Mutating a minibinder against a response regulator

The target is a response regulator transcription factor from Actinomycetota, possibly just one domain of it.

Target sequence: MADIVIVTDRPEDLWGLKNGLETGGHRVVLTTTGPGPSDADPGVVIVDAVKDLTRGRDNCRSVRAASPRAPLLALVAAETLDAVGPDWEIDSFLLDPVAIPEALARIRIALGSQVMESAGTVRVGDLAVDPTTYQVRLRGRPLDLTYKEFQLLFFLAQRPGRVYSRQQLLQEVWGYDFFGGTRTVDVHVRRLRAKLGAEHENMIATIRNVGYKLESHRTR

Starting binder: MSEDEVSRALDRITREMRKAKSLEEARRLRKEVEELYEEAKRKGYKDMVEIAEDYLEGLKKLEKKFQ

Computed backbone of the complex, before any changes:
């Protein structure tokens, strides 16, 4: 069971949702403002975007910034659903009027997808790298990496902005010095870039004639 | 085998190359990499062909170490 915060300007319209979720075993608080940076993290946040789509999106982005790990759902009218996109930074959505069984199911899925961050997790911008579970998440979305892809990404992420030569990466990530060449590094970088996707592939930068680095804040 | 399955097999072989203590072990590993190389070529996995070629060159050096 998890604490659920519903951010809304119309709490009276959402008493049915609150009661349904509470009957489902959750503790629910209705509020007009999202959790702040110093507040305890909620279990799940639902942002009401039914009456004001722009404010709903802005609230979603504010909640993500303040509570990066909390599952975040937007409550949206079916008529405006096509305006919801990646810039909302949400994990899922609920359609108004809410079917309580659907809401409970999406909350269960969101909570089951949440991975408890270990003490050794490294963060670089949108990227979170967990060396204990071998999980990598980009804006909360898991990436499916091979072991060496994970090790290479984790090594680069430990010192953002630092440039490593191909030979250094071979030694540090592959663990010895008798490879015939360095193409293995280049191939793994290429595969990592593809898995990061077009928006984030530039996080791994090639420094011509020197090597590679990982960094959080380059836009083209 | 999928491309990621070939990649994971090569990752395992890296650990075994570090632990190899004899020419016989090095030759066995080279045969395994040769099989992965041929699978990658047959399936069109260009990335895995490049990696396997690096590994085969490294295994030549490892075999020389034991000769």
């Amino acid at each position: 069971m998890a604490d659920i915060v519903i951010v809304t300007d119309r709490p009276e319209d959402l008493w049915g949702l609150k009661n349904g979720l509470e009957t489902g075993g959750h503790r629910v608080v209705l509020t007009t403002t999202g959790p702040g940076p110093s507040d305890a993290d909620p279990g799940v946040v639902i942002v009401d975007a039914v009456k004001d789509l722009t404010r709903g999106r802005d609230n979603c982005r504010s909640v993500r910034a303040a509570s990066p790990r909390a599952p975040l759902l937007a409550l949206v009218a079916a008529e405006t659903l096509d305006a919801v996109g990646p810039d909302w930074e949400i994990d899922s959505f609920l359609l108004d009027p809410v079917a309580i069984p659907e809401a409970l199911a999406r909350i269960r899925i969101a909570l089951g997808s949440q991975v408890m961050e270990s003490a050794g997790t490294v963060r670089v911008g949108d990227l979170a790298v967990d060396p204990t579970t071998y999980q990598v998440r980009l804006r909360g979305r898991p990436l499916d990496l091979t072991y060496k892809e994970f090790q290479l990404l984790f090594f680069l992420a430990q010192r953002p902005g630092r440039v490593y030569s191909r030979q250094q990466l071979l030694q540090e990530v592959w663990g010895y010095d008798f490879f015939g060449g360095t193409r293995t590094v280049d191939v793994h970088v290429r595969r990592l870039r593809a898995k990061l996707g077009a928006e984030h592939e530039n996080m791994i930068a090639t420094i011509r004639n020197v090597g590679y680095k990982l960094e959080s804040h380059r836009t083209r | 085998m999928s491309e990621d399955e070939v990649s994971r097999a090569l990752d395992r072989i890296t650990r075994e190359m570090r632990k190899a203590k004899s020419l016989e072990e090095a030759r066995r590993l080279r045969k395994e990499v040769e099989e992965l190389y041929e699978e990658a070529k047959r399936k069109g996995y260009k990335d895995m062909v490049e990696i396997a070629e690096d590994y085969l060159e490294g295994l030549k050096k490892l075999e020389k170490k034991f000769q």

All structures and effects on binding here are a model's computed estimates, not measurements.

Round 1. What happens when the starting binder, our first reference, takes Arg18→Val in helix 1 and Glu35→Arg in helix 2? Prediction: affinity rises. Arg18 lies against the target's Gly175 and Tyr176, whereas Val18 meets Asp177 and Phe178, and binder Thr14 and Leu62 pick up target Phe178 and Phe179, respectively. A compact nonpolar side chain plausibly suits this aromatic loop. Position 35 makes no steady target contact either way, though its contribution cannot be separated. Both mutations enter the reference.

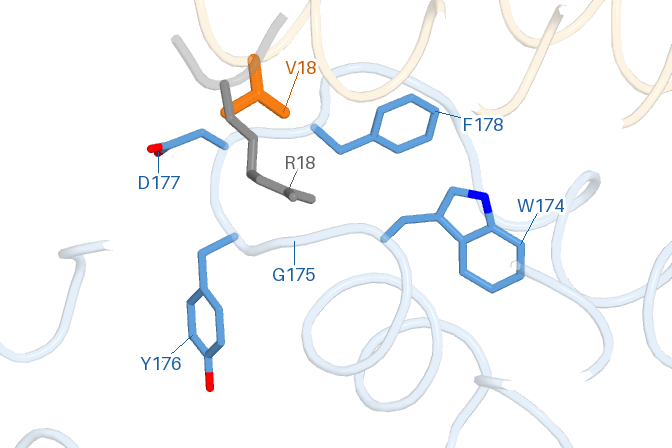
Arg18→Val beside target Tyr176, Asp177 and Phe178, with the old side chain gray, the new one orange and target residues blue. The close-ups each come from a single predicted structure, whose polar contacts are dashed; the discussion ignores those that don't recur across predictions.

Round 2. How does the binder fare with Arg8→Lys in helix 1 and Met48→Glu in helix 3? Prediction: computed binding drops sharply. Lys8 still touches target Thr146 but loses arginine's salt bridge to Asp144. Glu48 replaces methionine's packing against target Arg191 with a salt bridge. That new charge pair may be poor compensation for nonpolar contact, although either mutation could be responsible. The reference stands.

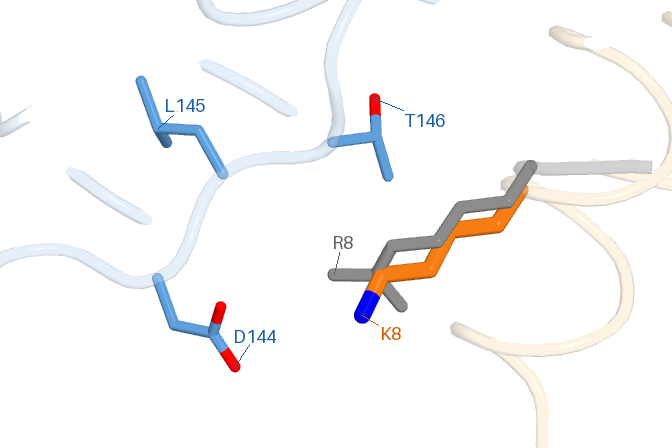
Arg8→Lys near target Asp144, Leu145 and Thr146.

Round 3. What do two tyrosines do, Arg8→Tyr and, in helix 3, Asp47→Tyr? Prediction: the pair is very damaging. Tyr8 keeps contact with target Thr146, and Tyr47 rests against Val187, Arg190 and Arg191. However, the salt bridges from position 8 to Asp144 and from position 47 to both arginines disappear. Neutral rings apparently cannot replace this charge pairing, and neither is kept.

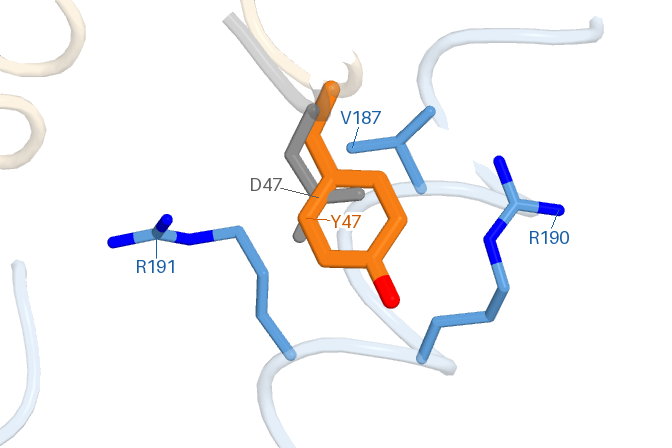
Asp47→Tyr beside target Val187, Arg190 and Arg191.

Round 4. What about Glu3→Tyr and Asp4→Tyr, at the start of helix 1? Prediction: affinity falls steeply. In the reference, both acids pair with target Arg191, and Asp4 also pairs with Lys195. The variant has no reliable binding pose, so its contacts cannot be read. Losing those attractions probably outweighs any relief from moving Asp4's charge away from target Asp144 and Glu149. Both acids stay.

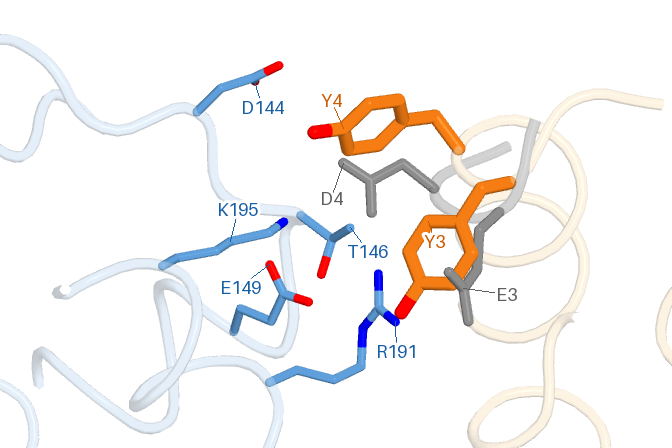
Glu3→Tyr and Asp4→Tyr, overlaid on the reference pose, near target Asp144, Glu149, Arg191 and Lys195.

Round 5. How does helix 3 respond to Asp47→Ala with Glu50→Arg? Prediction: binding weakens greatly. The original acids flank target Val187 and between them form salt bridges to Arg183, Arg190 and Arg191. The model cannot place the variant with confidence. Removing two negative charges and adding a positive one opposite these arginines is a likely cause. The reference is unchanged.

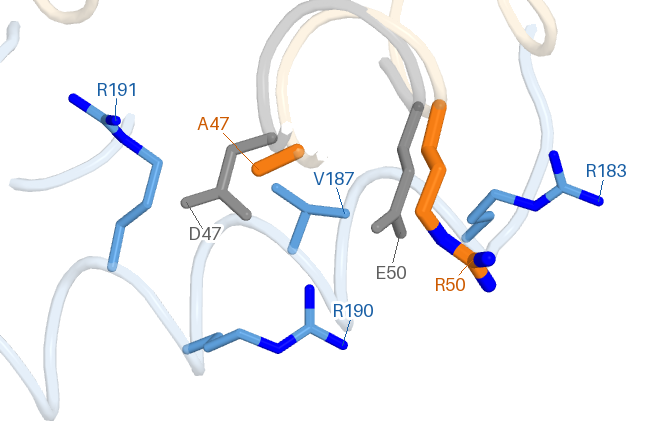
Asp47→Ala and Glu50→Arg near target Arg183, Val187, Arg190 and Arg191.

Round 6. What follows from Glu3→Gln together with Ile51→Ser in helix 3? Prediction: computed binding goes down. Gln3 still touches target Arg191 but has no charge for a salt bridge. Ile51 covers target Val187 and His188, while the small, polar serine reaches only Val187. Binder Asp47 and Met48 also lose interactions with Arg191. Lost charge and thinner packing could both contribute, and the pair is dropped.

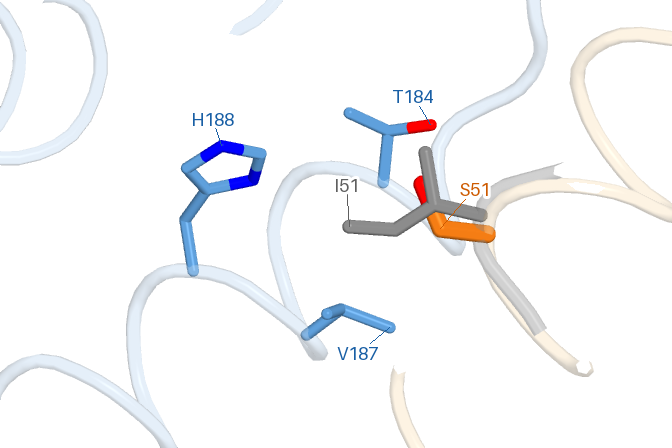
Ile51→Ser facing target Thr184, Val187 and His188.

Round 7. And Ser7→Ala in helix 1, combined with Ile51→Leu? Prediction: the pair is advantageous. Leu51 keeps target Val187 and His188 and adds Thr184, suggesting that its shape fits this patch better. Ala7, like serine, only grazes the target near Thr146, but alanine generally favors a helix. Either could help, and the gain comes despite Asp47 losing hold of target Arg191. Both mutations join the reference.

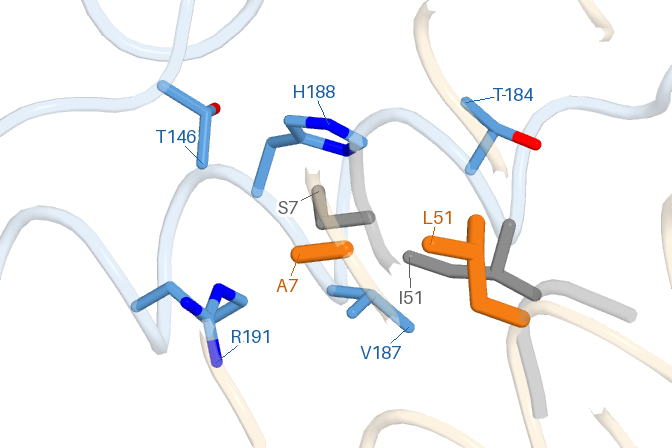
Ile51→Leu and Ser7→Ala near target Thr146, Thr184, Val187, His188 and Arg191.

Round 8. What is the effect of Ala7→Thr and Asp11→Arg, a turn apart in helix 1? Prediction: a large fall in affinity. Asp11 hydrogen-bonds to target Thr146 and to the backbone of Tyr147 and Lys148. Arginine cannot accept such bonds with its side chain and would bring positive charge toward Lys148, while threonine adds bulk at position 7. No dependable pose emerges, so these explanations are tentative. Neither mutation is retained.

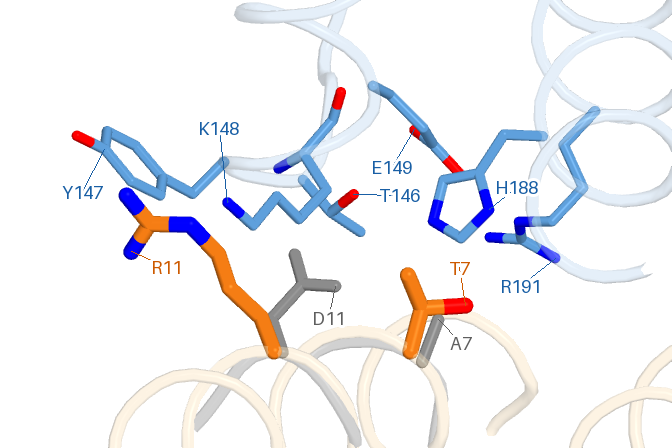
Asp11→Arg and Ala7→Thr, overlaid on the reference pose, near target Thr146, Tyr147, Lys148 and His188.

Round 9. Where do Val18→Ala and Asp47→Glu lead? Prediction: they weaken binding. Ala18 loses target Phe178 and scarcely reaches Asp177. Glu47 preserves the salt bridge to target Arg190 but no longer rests on Val187. Every charge is conserved, so the lost packing at one or both sites is the likelier explanation. The reference holds.

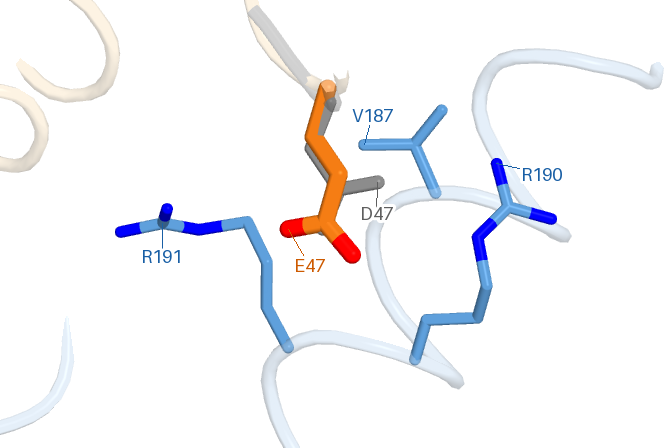
Asp47→Glu beside target Val187, Arg190 and Arg191.

Round 10. What comes of Glu53→Asp and Asp54→Tyr in helix 3? Prediction: the pair is tolerated, with little change in binding. The shorter Asp53 loses the salt bridge to target Arg183. Tyr54 gives up hydrogen bonds to target Gly181 and Thr184 and instead lies against Arg183 and Val187. The ring's packing may offset the missing polar contacts. Without a gain, the reference stays.

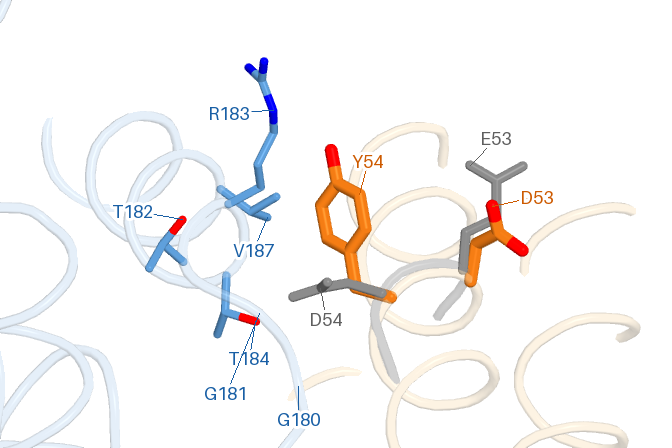
Asp54→Tyr and Glu53→Asp near target Gly181, Arg183, Thr184 and Val187.

Round 11. How do Glu3→Arg and Asp11→Gly affect the binder? Prediction: computed binding goes far down. Arg3 puts a positive charge beside target Arg191, where there was a salt bridge. Gly11 loses all of aspartate's hydrogen bonds to the target and only brushes Lys148. Glycine also tends to loosen helices, so both mutations are plausible liabilities. They are discarded.

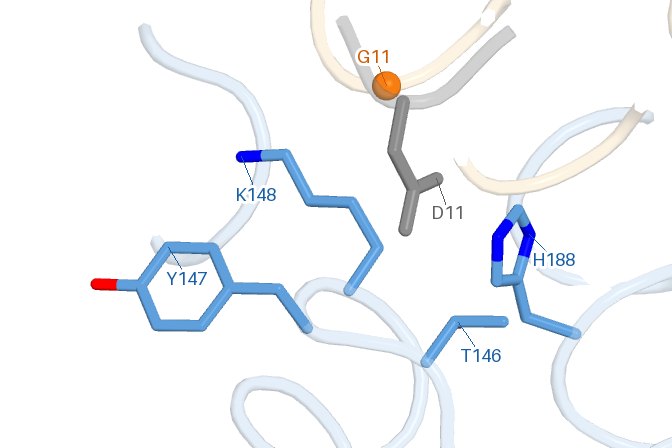
Asp11→Gly near target Thr146, Tyr147, Lys148 and His188.

Round 12. What if Asp11→Tyr accompanies Asp54→Asn? Prediction: binding weakens markedly. Tyr11 leans on target Tyr147 and Lys148 without aspartate's hydrogen bonds, and binder Arg8 loses Asp144 and Thr146. Asn54 still hydrogen-bonds to target Gly181 and Thr184. Since a more drastic replacement at 54 was tolerated in round 10, suspicion falls mainly on position 11. The reference keeps both aspartates.

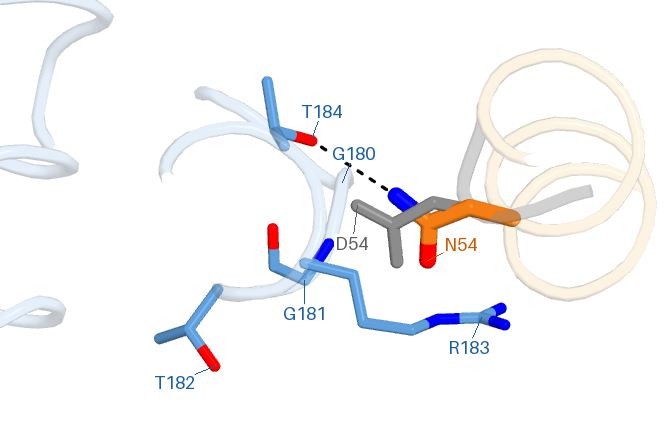
Asp54→Asn beside target Gly181, Arg183 and Thr184.

Round 13. What happens with Ala7→Leu and Val18→Ile? Prediction: affinity falls a long way. Ile18 touches target Asp177 and Phe178, just as valine does. Leu7 gains packing against target Thr146, Glu149 and Arg191, but binder Arg8 loses Asp144 and Thr146, and Asp11 loses its bond to Thr146. The larger residue at 7 may push its neighbors out of position. Neither mutation is carried forward.

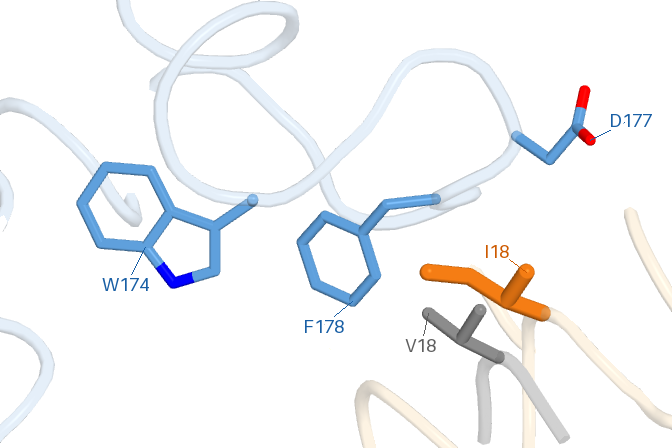
Val18→Ile near target Trp174, Asp177 and Phe178.

Round 14. How does Val18→Ala fare alongside Asp54→His? Prediction: the combination is damaging. Ala18 has no steady target contact, and His54 touches target Arg183 without the hydrogen bonds to Gly181 and Thr184. This outcome and that of round 9 share Ala18, which points toward valine's packing being useful, although histidine may also carry a cost. The reference remains.

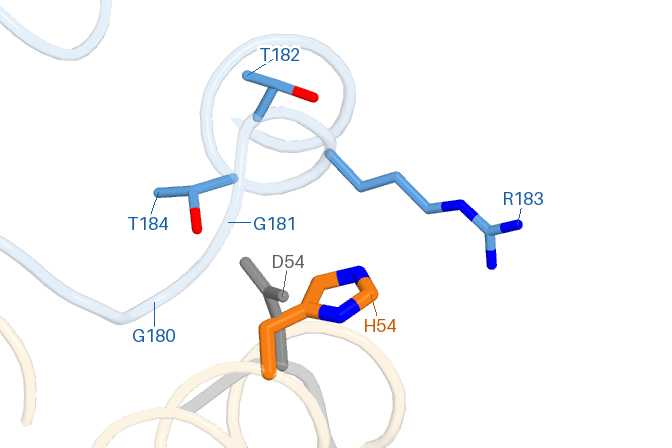
Asp54→His near target Gly181, Arg183 and Thr184.

Round 15. What do Arg8→Asn and Thr14→Ile do in helix 1? Prediction: affinity stays about level. Asn8 loses the salt bridge to target Asp144, keeps Thr146, and hydrogen-bonds to the backbone of Tyr147 instead of Leu145. Binder Asp11 trades its hydrogen bonds for a salt bridge to Lys148, while Ile14 touches Phe178 as threonine does. The Asp144 bridge therefore seems replaceable when other polar contacts form. The reference is retained.

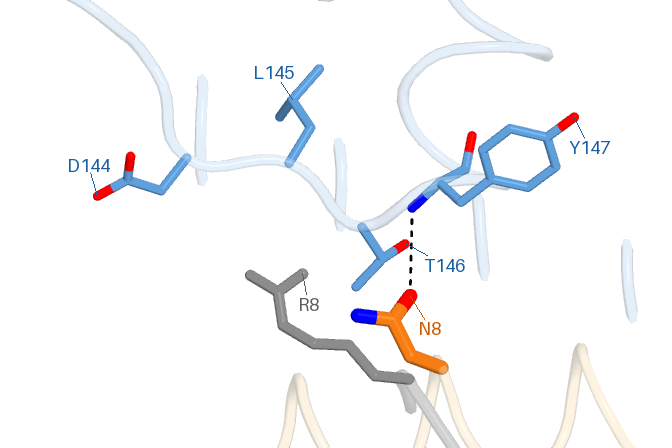
Arg8→Asn beside target Asp144, Leu145, Thr146 and Tyr147.

Round 16. What is the result of Thr14→Ser with Val49→Ile in helix 3? Prediction: computed binding goes up. Ser14 keeps the contact with target Phe178, and neither residue at 49 steadily touches the target. The contacts do not explain the gain, though a subtle change in the binder's own packing is conceivable. Both mutations enter the reference.

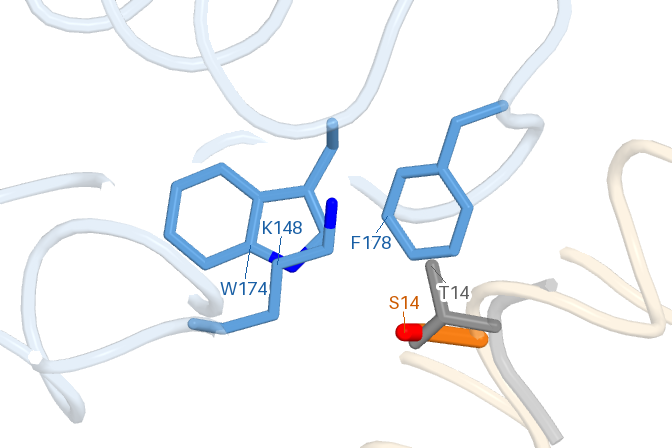
Thr14→Ser near target Lys148, Trp174 and Phe178.

Round 17. How do Ala7→Gln and Glu50→Asp compare with the reference? Prediction: affinity falls. Gln7 adds hydrogen bonds to target Glu149 and Arg191, but binder Asp11 loses its bond to the Tyr147 backbone, and Met48 loses Arg191. Asp50 forms salt bridges to target Arg183 and Arg190 but gives up packing on Arg183 and Val187. The added polar contacts apparently do not repay these losses, and the pair is set aside.

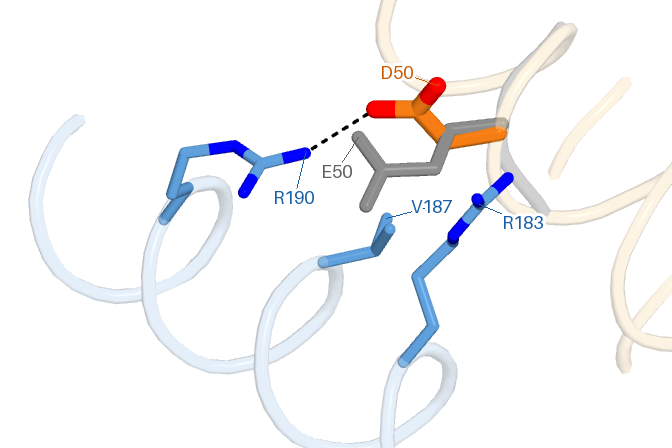
Glu50→Asp facing target Arg183, Val187 and Arg190.

The best design is the reference from round 16, carrying Ser7→Ala, Thr14→Ser, Arg18→Val, Glu35→Arg, Val49→Ile and Ile51→Leu. It has a confidently modelled interface and is predicted to bind far better than the starting design.

Final binder: MSEDEVARALDRISREMVKAKSLEEARRLRKEVERLYEEAKRKGYKDMIELAEDYLEGLKKLEKKFQ

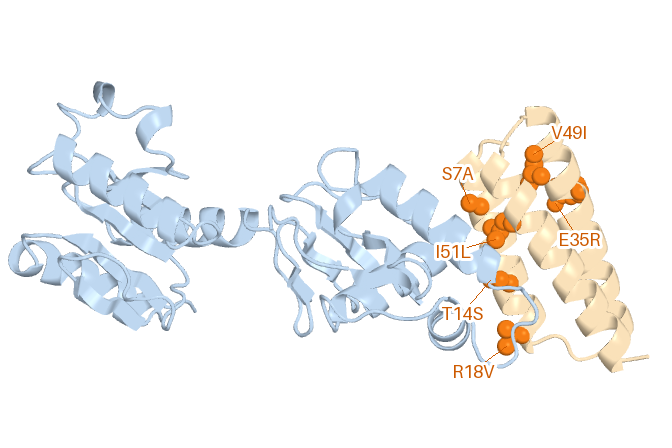
The final complex, with the target pale blue, the binder pale orange and side chains that differ from the start as orange spheres.

What does this target want from a binder? Because mutations came in pairs, preferences at single positions are inferences. The predictions favor acids at binder positions 3 and 4, facing target Arg191 and Lys195, and Asp47 and Glu50, which combine salt bridges to Arg190 with packing on Val187. They also favor Asp11 beside the backbone of target Tyr147 and Lys148, since every pair replacing it causes a large predicted loss.

Among nonpolar contacts, the predictions favor Leu51 over target Thr184, Val187 and His188, Met48 against Arg191, and Val18 at the loop bearing Phe178. Position 7 does best as a small alanine. There is more latitude at binder position 8 (arginine or asparagine), position 14 (serine, threonine or isoleucine) and position 54 (aspartate for hydrogen bonds, or tyrosine for packing).

The predictions argue against removing or reversing the negative charges opposite the target's Arg190 and Arg191, enlarging binder position 7, and shrinking positions 18 or 51. An added contact appears to be worth little if it displaces those around it.